The target was the acyl carrier protein of Mycoplasmopsis: MDRNKIKDIVVARLEKISKKKITPESSLEELKIDSLSLAELIYETELEFKIRIEDEALLKIKTVNNVIDTILNAKKN

The starting binder was a 126-residue nanobody (VHH): QVQLQESGGGLVQAGGSLRLSCAASGGTNGLFLMAWFRQAPGKAREFAAGIRVRSGGTDYEDSVKGRFTISRDNAKNTMYLQMNSLKPEDTAVYYCAASNDFRALVNPSVEYMNYWGKGTQVTVSS

Predicted structure:
């Protein structure tokens, strides 16, 4: 998978959800994304990239970069 | 919208057993945790047991460890709580709860639960 392609998709989705400009360094907590929207993002991402994100990996996510790296490192379905 | 429906509560003598069920419906995609909370008379609603929807991992409040077992049937979207060696202090309303917030996986507190059942009474007599 291409990291830049993943970055572009993730940033676009998070900008749509948060209505804010996003960089890879952006903090998810500071963006104030509600839990349902974030859950839907996680599940949509799993379907789009045909991956499974483990619970332990979710707990380490703080920034947009962390989301991108989690997708890159996730187990393929 | 997730709907949760508890069953299996009732009156039991100390040392006895009960099995609670919680059927989940209404689109359970996006859930990370299902849990049982309980509220004894005059007390706050407290976490008793939880199961991670995606992994099956379980967690228990210390006072119920070894006596309560949480499980889930993925095909039926139903969670169970097997309660053994019941004590009078287990008397409470037991609530099924579910969360779409993955922070609940580490901190299963009331504020992270998005969906609640109406509760089922468990009464343990001496």
């Amino acid at each position: 998978m291409d990291r830049n392609k993943i970055k572009d998709i993730v940033v676009a989705r998070l900008e749509k959800i948060s209505k804010k400009k996003i960089t890879p360094e952006s903090s998810l907590e500071e963006l104030k994304i509600d839990s349902l929207s974030l859950a839907e993002l996680i599940y949509e991402t799993e379907l789009e990239f045909k991956i499974r994100i483990e619970d332990e990996a979710l707990l380490k996510i703080k920034t947009v970069n962390n989301v991108i790296d989690t997708i890159l490192n996730a187990k393929k379905n | 919208q997730v709907q949760l429906q508890e069953s299996g509560g009732g009156l039991v003598q100390a040392g006895g057993s009960l099995r609670l069920s919680c059927a989940a419906s209404g689109g359970t995609n996006g859930l990370f945790l299902m849990a049982w909370f309980r509220q004894a008379p005059g007390k706050a609603r407290e976490f008793a047991a939880g199961i991670r929807v995606r992994s099956g991992g379980t967690d228990y409040e210390d006072s119920v460890k070894g006596r309560f077992t949480i499980s889930r049937d993925n095909a039926k979207n139903t969670m169970y709580l097997q309660m053994n060696s019941l004590k009078p202090e287990d008397t409470a309303v037991y609530y099924c709860a579910a969360s779409n917030d993955f922070r609940a996986l580490v901190n299963p507190s009331v504020e992270y639960m998005n969906y609640w059942g109406k509760g089922t009474q468990v009464t343990v007599s001496s």

The site was mostly helical. It offered hydrophobic side chains (L36, L38, A39, I42, L58 and L59), the polar S35 and Y43, and the acidic E40, E46 and D55, with R52 and I53 in an adjoining loop. Residues are numbered sequentially along each chain, not by an antibody scheme. All structures, and every verdict on binding, came from computation rather than measurement.

In the starting model, CDR1 of the nanobody laid F32 against target A39, Y43 and L58, while its L31 backbone hydrogen-bonded to Y43. CDR2 supplied charge: binder R52 paired with target D55 and E56, and binder R54 with E46 and D55. In CDR3, N100 and D101 sat by target S35, F102 met L38 and L58, L105 met D55, and V106 met L59. Each mutant was compared with the parent sequence, meaning the best design up to that point.

## Mutant 1: F102->I

The call for F102->I was that predicted binding went up. In CDR3, the phenylalanine had rested against target L38 and L58, whereas isoleucine met L58 and L59. A compact, branched side chain may have fitted more easily among these leucines than a rigid ring. CDR1 also adjusted: binder N29 came against target Y43, which lost its contact with F32 and its hydrogen bond to the L31 backbone. This mutant became the parent sequence.

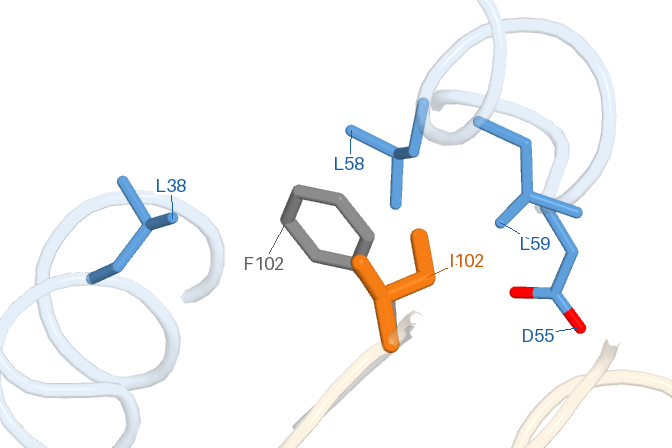
F102->I beside target L38, D55, L58 and L59, with the old side chain in gray, the new one in orange and target residues in blue. These views use one predicted model apiece and draw its polar contacts as dashes; a bond that most other predictions lack is treated as absent in the text.

## Mutant 2: F32->M

The predicted effect of F32->M on affinity was severely detrimental. The CDR1 phenylalanine had covered target A39 and L58, and with methionine the nanobody could not be placed reliably. Methionine is also hydrophobic, but it is flexible and has no flat face, so the shape of the ring probably mattered as well as its nonpolar character. F32 was retained.

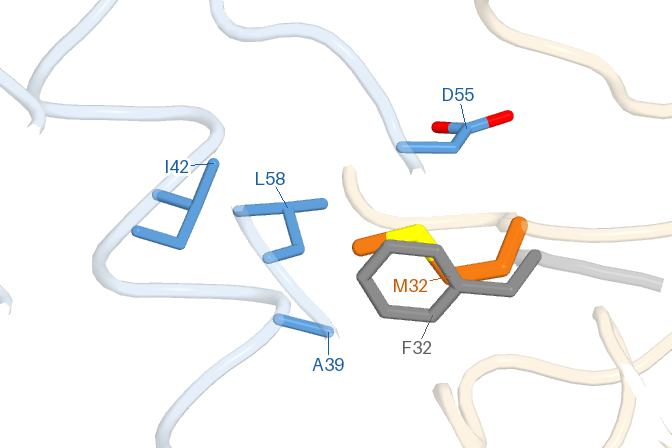
F32->M with target A39, I42, D55 and L58.

## Mutant 3: P108->I

Relative to the parent sequence, P108->I weakened the predicted association. Neither residue at this CDR3 position touched the target consistently, so the contacts offered no explanation. Proline restricts the backbone and may have helped to hold the loop in shape. It stayed in the sequence.

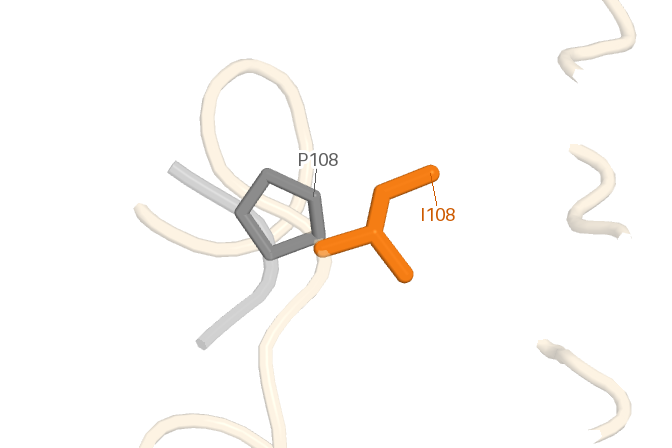
P108->I, with no target residue near enough to be drawn.

## Mutant 4: R54->Y

The modeled complex suggested that R54->Y greatly loosened binding. From CDR2, the arginine had formed salt bridges with target E46 and D55 and a hydrogen bond to the backbone of I53. The mutant had no dependable binding mode. Tyrosine can donate a hydrogen bond, but it lacks the charge and the broad guanidinium group that presumably let arginine serve these partners together. The substitution was discarded.

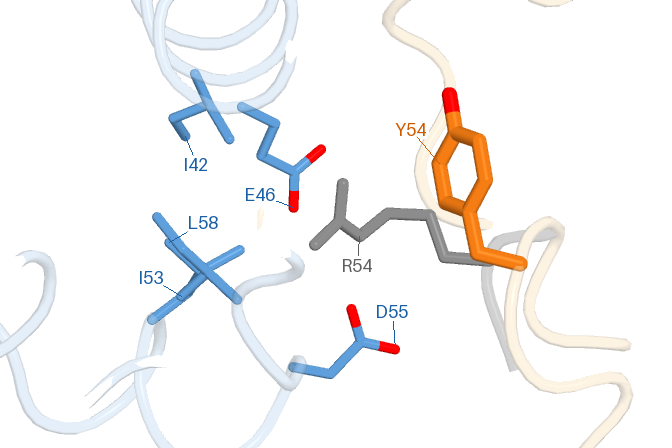
R54->Y, overlaid on the parent's pose, with target I42, E46, I53, D55 and L58.

## Mutant 5: D101->Q

For D101->Q, the bottom line was much poorer predicted binding. The CDR3 aspartate had lain against target S35, and glutamine left the position of the nanobody uncertain. So modest a contact did not account for so large a loss. The short carboxylate may have suited the tight space or supported the loop's conformation in a way that a longer, neutral amide could not. D101 was kept.

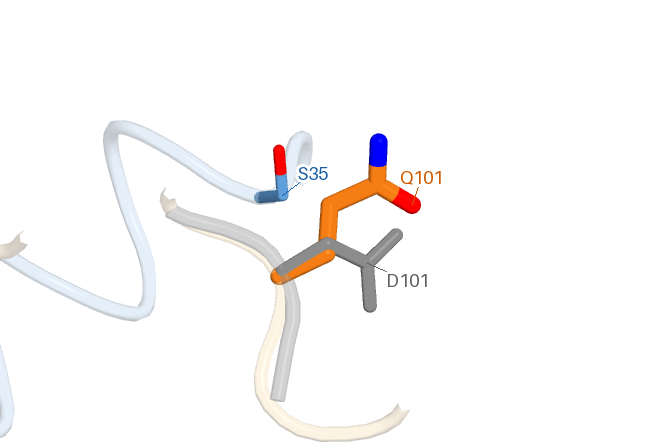
D101->Q, overlaid on the parent's pose, next to target S35.

## Mutant 6: N29->D

With N29->D, predicted binding went sharply down. The CDR1 asparagine had leaned on target Y43, and no trustworthy complex emerged with aspartate. The two residues are almost the same size, which pointed to charge as the cause. A carboxylate was probably unwelcome on a helix face that also carried target E40 and E46. The parent sequence stood.

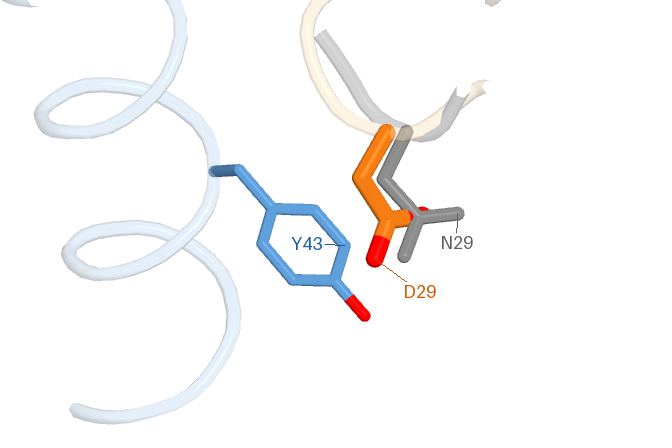
N29->D beside target Y43.

## Mutant 7: N100->H

The expected effect of N100->H on affinity was beneficial. In CDR3, asparagine had hydrogen-bonded to target S35 and touched L36. Histidine preserved both interactions, fitted more closely against S35 and added a hydrogen bond to the L36 backbone. The imidazole ring appeared to suit this mixed patch by combining polar nitrogens with a flat packing surface. The substitution was carried forward alongside I102.

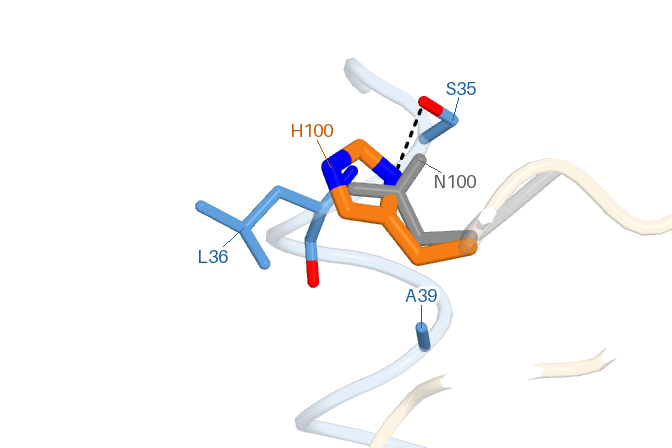
N100->H with target S35, L36 and A39.

## Mutant 8: F32->V + L105->M + V106->M

Against the new parent sequence, F32->V + L105->M + V106->M greatly weakened the modeled association. Valine at binder position 32 gave up the ring's contacts with target A39 and L58. In CDR3, M105 kept the contact with target D55 and extended to L59, while M106 stayed on L59. Binder R54 also reached target L58, and binder S55 gained a hydrogen bond to target D55.

These additions evidently did not compensate. Loss of the ring was the likeliest cause, given the result for F32->M, although the substitutions were not separated here. None was kept.

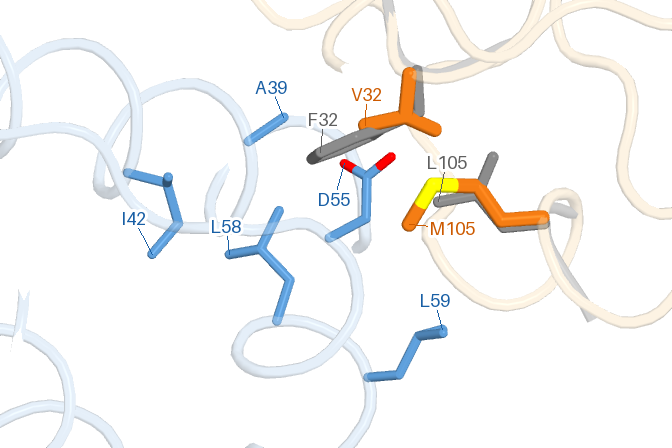
L105->M and F32->V with target A39, I42, D55, L58 and L59.

## Mutant 9: V106->L

The model suggested that V106->L left binding essentially unchanged. Both side chains rested on target L59, and the extra carbon of leucine found no new partner. This part of CDR3 seemed to accept either aliphatic residue. With no advantage in the exchange, valine remained.

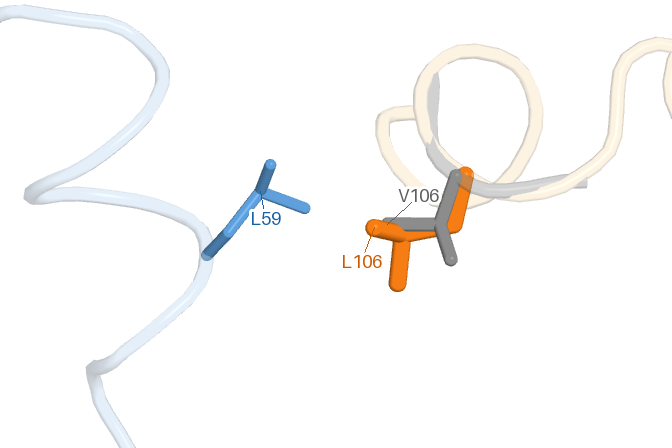
V106->L against target L59.

## Mutant 10: N29->S + G30->V + R52->Y

The net result of N29->S + G30->V + R52->Y was improved predicted binding. In CDR1, serine maintained the contact with target Y43. Glycine had only grazed target A39, but valine settled against both A39 and E40. In CDR2, tyrosine surrendered the binder arginine's salt bridges to target D55 and E56 and merely brushed D55. Binder I102 also eased away from target L58 and L59.

Filling the space beside the helix with valine was a plausible source of the gain, but no mutant isolated it. The result did show that the salt bridges from binder position 52 were dispensable in this combination. All three substitutions entered the parent sequence.

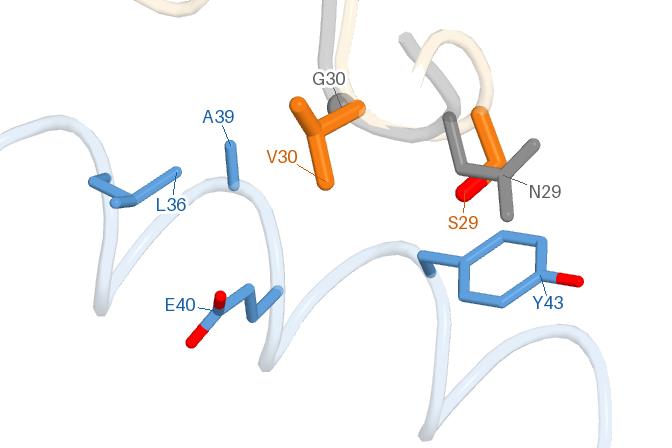
G30->V and N29->S with target L36, A39, E40 and Y43.

## Mutant 11: S29->I + R54->K + V106->W

For S29->I + R54->K + V106->W, the computed call was a steep fall in binding. No credible pose remained. In the parent, S29 had touched target Y43 and V106 had touched L59, while R54 engaged E46, D55 and the I53 backbone and used its own backbone to hydrogen-bond to target R52. Lysine preserved the charge but not the reach or hydrogen-bonding geometry of arginine. The added bulk at positions 29 and 106 could equally have been responsible. The set was dropped.

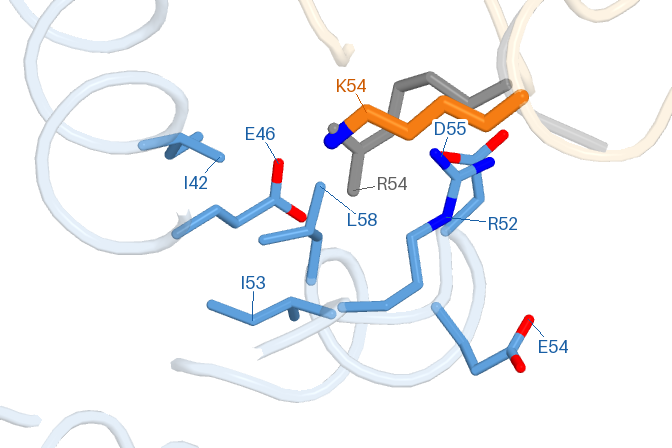
R54->K, overlaid on the parent's pose, with target residues including E46, R52, I53 and D55.

## Mutant 12: S29->G + Y52->G + R54->L

The effect of S29->G + Y52->G + R54->L on affinity was predicted to be strongly detrimental. The model could not settle on a bound arrangement. Leucine had no means of replacing the salt bridges from R54 to target E46 and D55. The glycines removed side chains that had touched target Y43 and skimmed D55, and may also have made CDR1 and CDR2 more mobile. Their separate costs were unknown, and the parent sequence was retained.

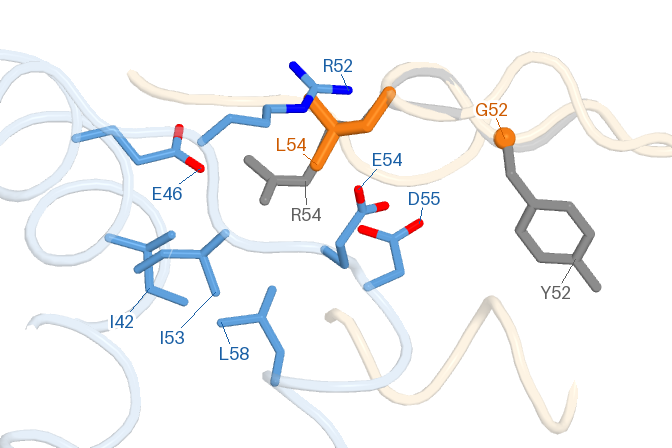
R54->L and Y52->G, overlaid on the parent's pose, with target residues including E46, R52, I53 and D55.

## Mutant 13: Y52->H + R54->N + D101->L

Compared with the parent sequence, Y52->H + R54->N + D101->L weakened the computed association by a wide margin. The nanobody adopted a different pose. Binder positions 52 and 54, formerly by target D55, moved across the site, so that H52 met L36 and N54 hydrogen-bonded to S35. Binder position 101 went the opposite way, from S35 to D55. Replacing both R54 and D101, each already sensitive on its own, may have removed what set the orientation. The mutant was not pursued.

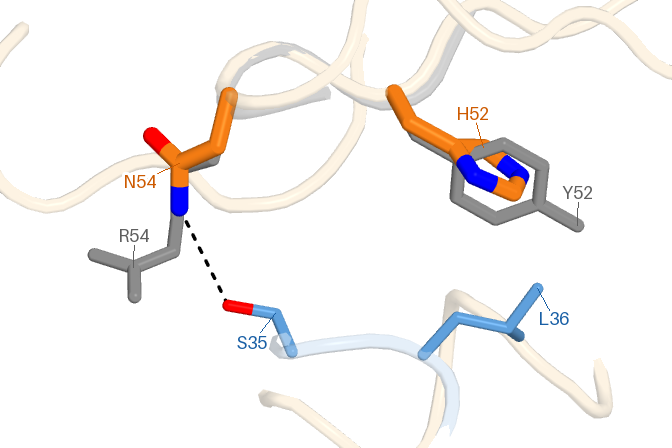
R54->N and Y52->H near target S35 and L36, with the parent binder overlaid on the mutant's pose.

## Mutant 14: S29->A + H100->I + L105->F

Modeling indicated that S29->A + H100->I + L105->F loosened binding considerably. No convincing complex was obtained. Isoleucine could not reproduce the hydrogen bond from H100 to target S35. Phenylalanine put a rigid ring where L105 had fitted against target D55 and L59, and alanine removed the hydroxyl from the residue beside target Y43. Any of these might have contributed, and none was adopted.

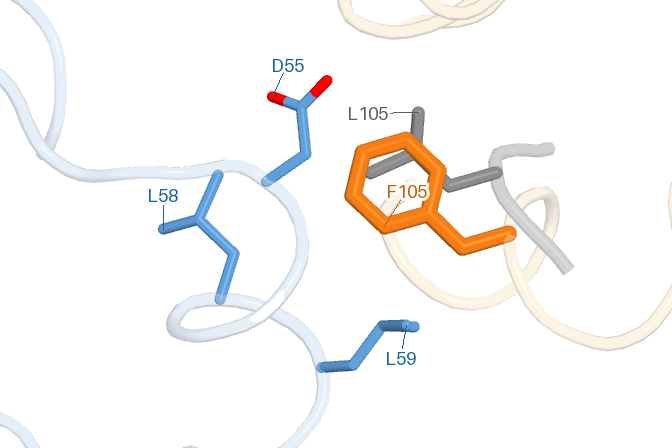
L105->F with target D55, L58 and L59.

## Mutant 15: I102->F

The verdict on I102->F was poorer predicted binding. By this stage the isoleucine lay only lightly against target L38, I42 and L59. The restored phenylalanine pressed on I42 and L58, and binder V30 gained a contact with target L36. The closer packing did not explain the outcome, but the preference for isoleucine agreed with mutant 1. The ring may have imposed a cost on the fit of CDR3. I102 was kept.

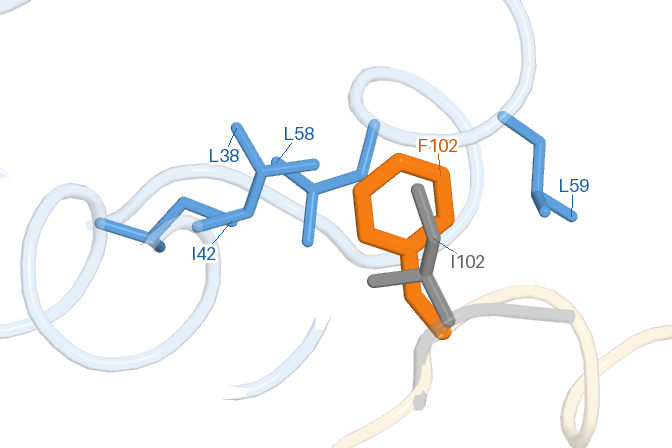
I102->F with target L38, I42, L58 and L59.

## Mutant 16: F32->W

With F32->W, predicted binding went down. Tryptophan preserved the contacts with target A39 and L58 and added I42, while binder I102 regained L58. Again, extra contact did not mean a better design. An aromatic ring was tolerated better than methionine had been, but the larger indole may have crowded a space that suited phenylalanine. The parent sequence was unchanged.

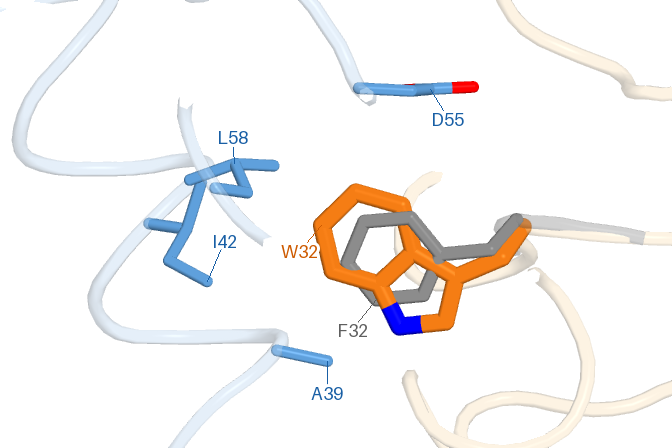
F32->W with target A39, I42, D55 and L58.

## Mutant 17: F32->L + L33->A + Y112->T

The expected effect of F32->L + L33->A + Y112->T on affinity was highly unfavorable. The nanobody's placement became unreliable. Of the original residues, only F32 had made persistent contact, with target A39 and L58, and its replacement fitted the pattern of earlier losses. However, L33 in CDR1 and Y112 in CDR3 may have supported the loops, so shrinking them could also have mattered. These substitutions were rejected.

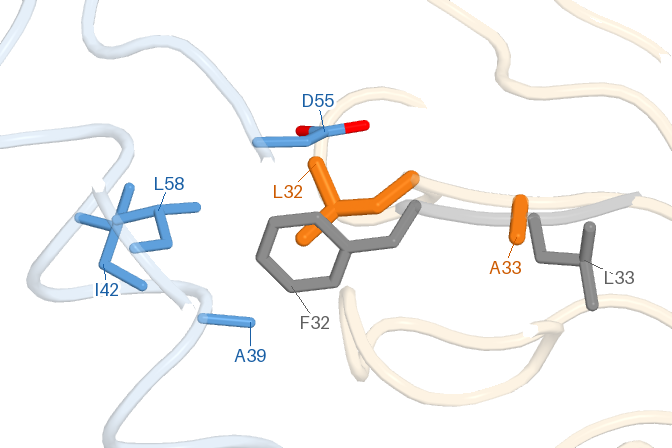
F32->L and L33->A, overlaid on the parent's pose, with target A39, I42, D55 and L58.

## The final design

The best design overall was mutant 10, which differed from the start by N29->S + G30->V + R52->Y + N100->H + F102->I. It was predicted to bind far better than the starting nanobody, and its interface was modeled with confidence.

Its sequence was: QVQLQESGGGLVQAGGSLRLSCAASGGTSVLFLMAWFRQAPGKAREFAAGIYVRSGGTDYEDSVKGRFTISRDNAKNTMYLQMNSLKPEDTAVYYCAASHDIRALVNPSVEYMNYWGKGTQVTVSS

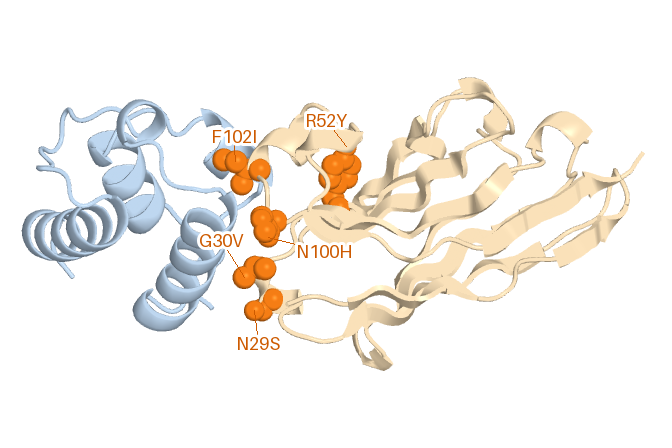
The whole final complex, with the target in pale blue, the binder in pale orange and the side chains that differ from the start as orange spheres.

## What the target favored

The predictions favored an interface built on binder F32, R54, H100 and D101. Position 32 called for a phenyl ring over target A39 and L58, and position 54 for an arginine spanning E46, D55 and the I53 backbone. Around target S35, the preferred residues were a hydrogen-bonding histidine at position 100, which also covered L36, and a short aspartate at 101.

At the margins, the best model had a small, neutral polar residue at binder position 29 against target Y43, and valine at 30 against A39 and E40, although these arrived together with Y52. Aliphatic side chains suited the leucine-rich patch: isoleucine at binder position 102, leucine at 105, and valine or leucine at 106.

The computed outcomes argued against a negative charge at binder position 29, phenylalanine at 102, and replacing F32, R54, D101 or the non-contacting P108. They also cautioned against adding bulk merely to gain contacts, since larger rings at 32 and 102 touched more of the target yet lowered predicted binding.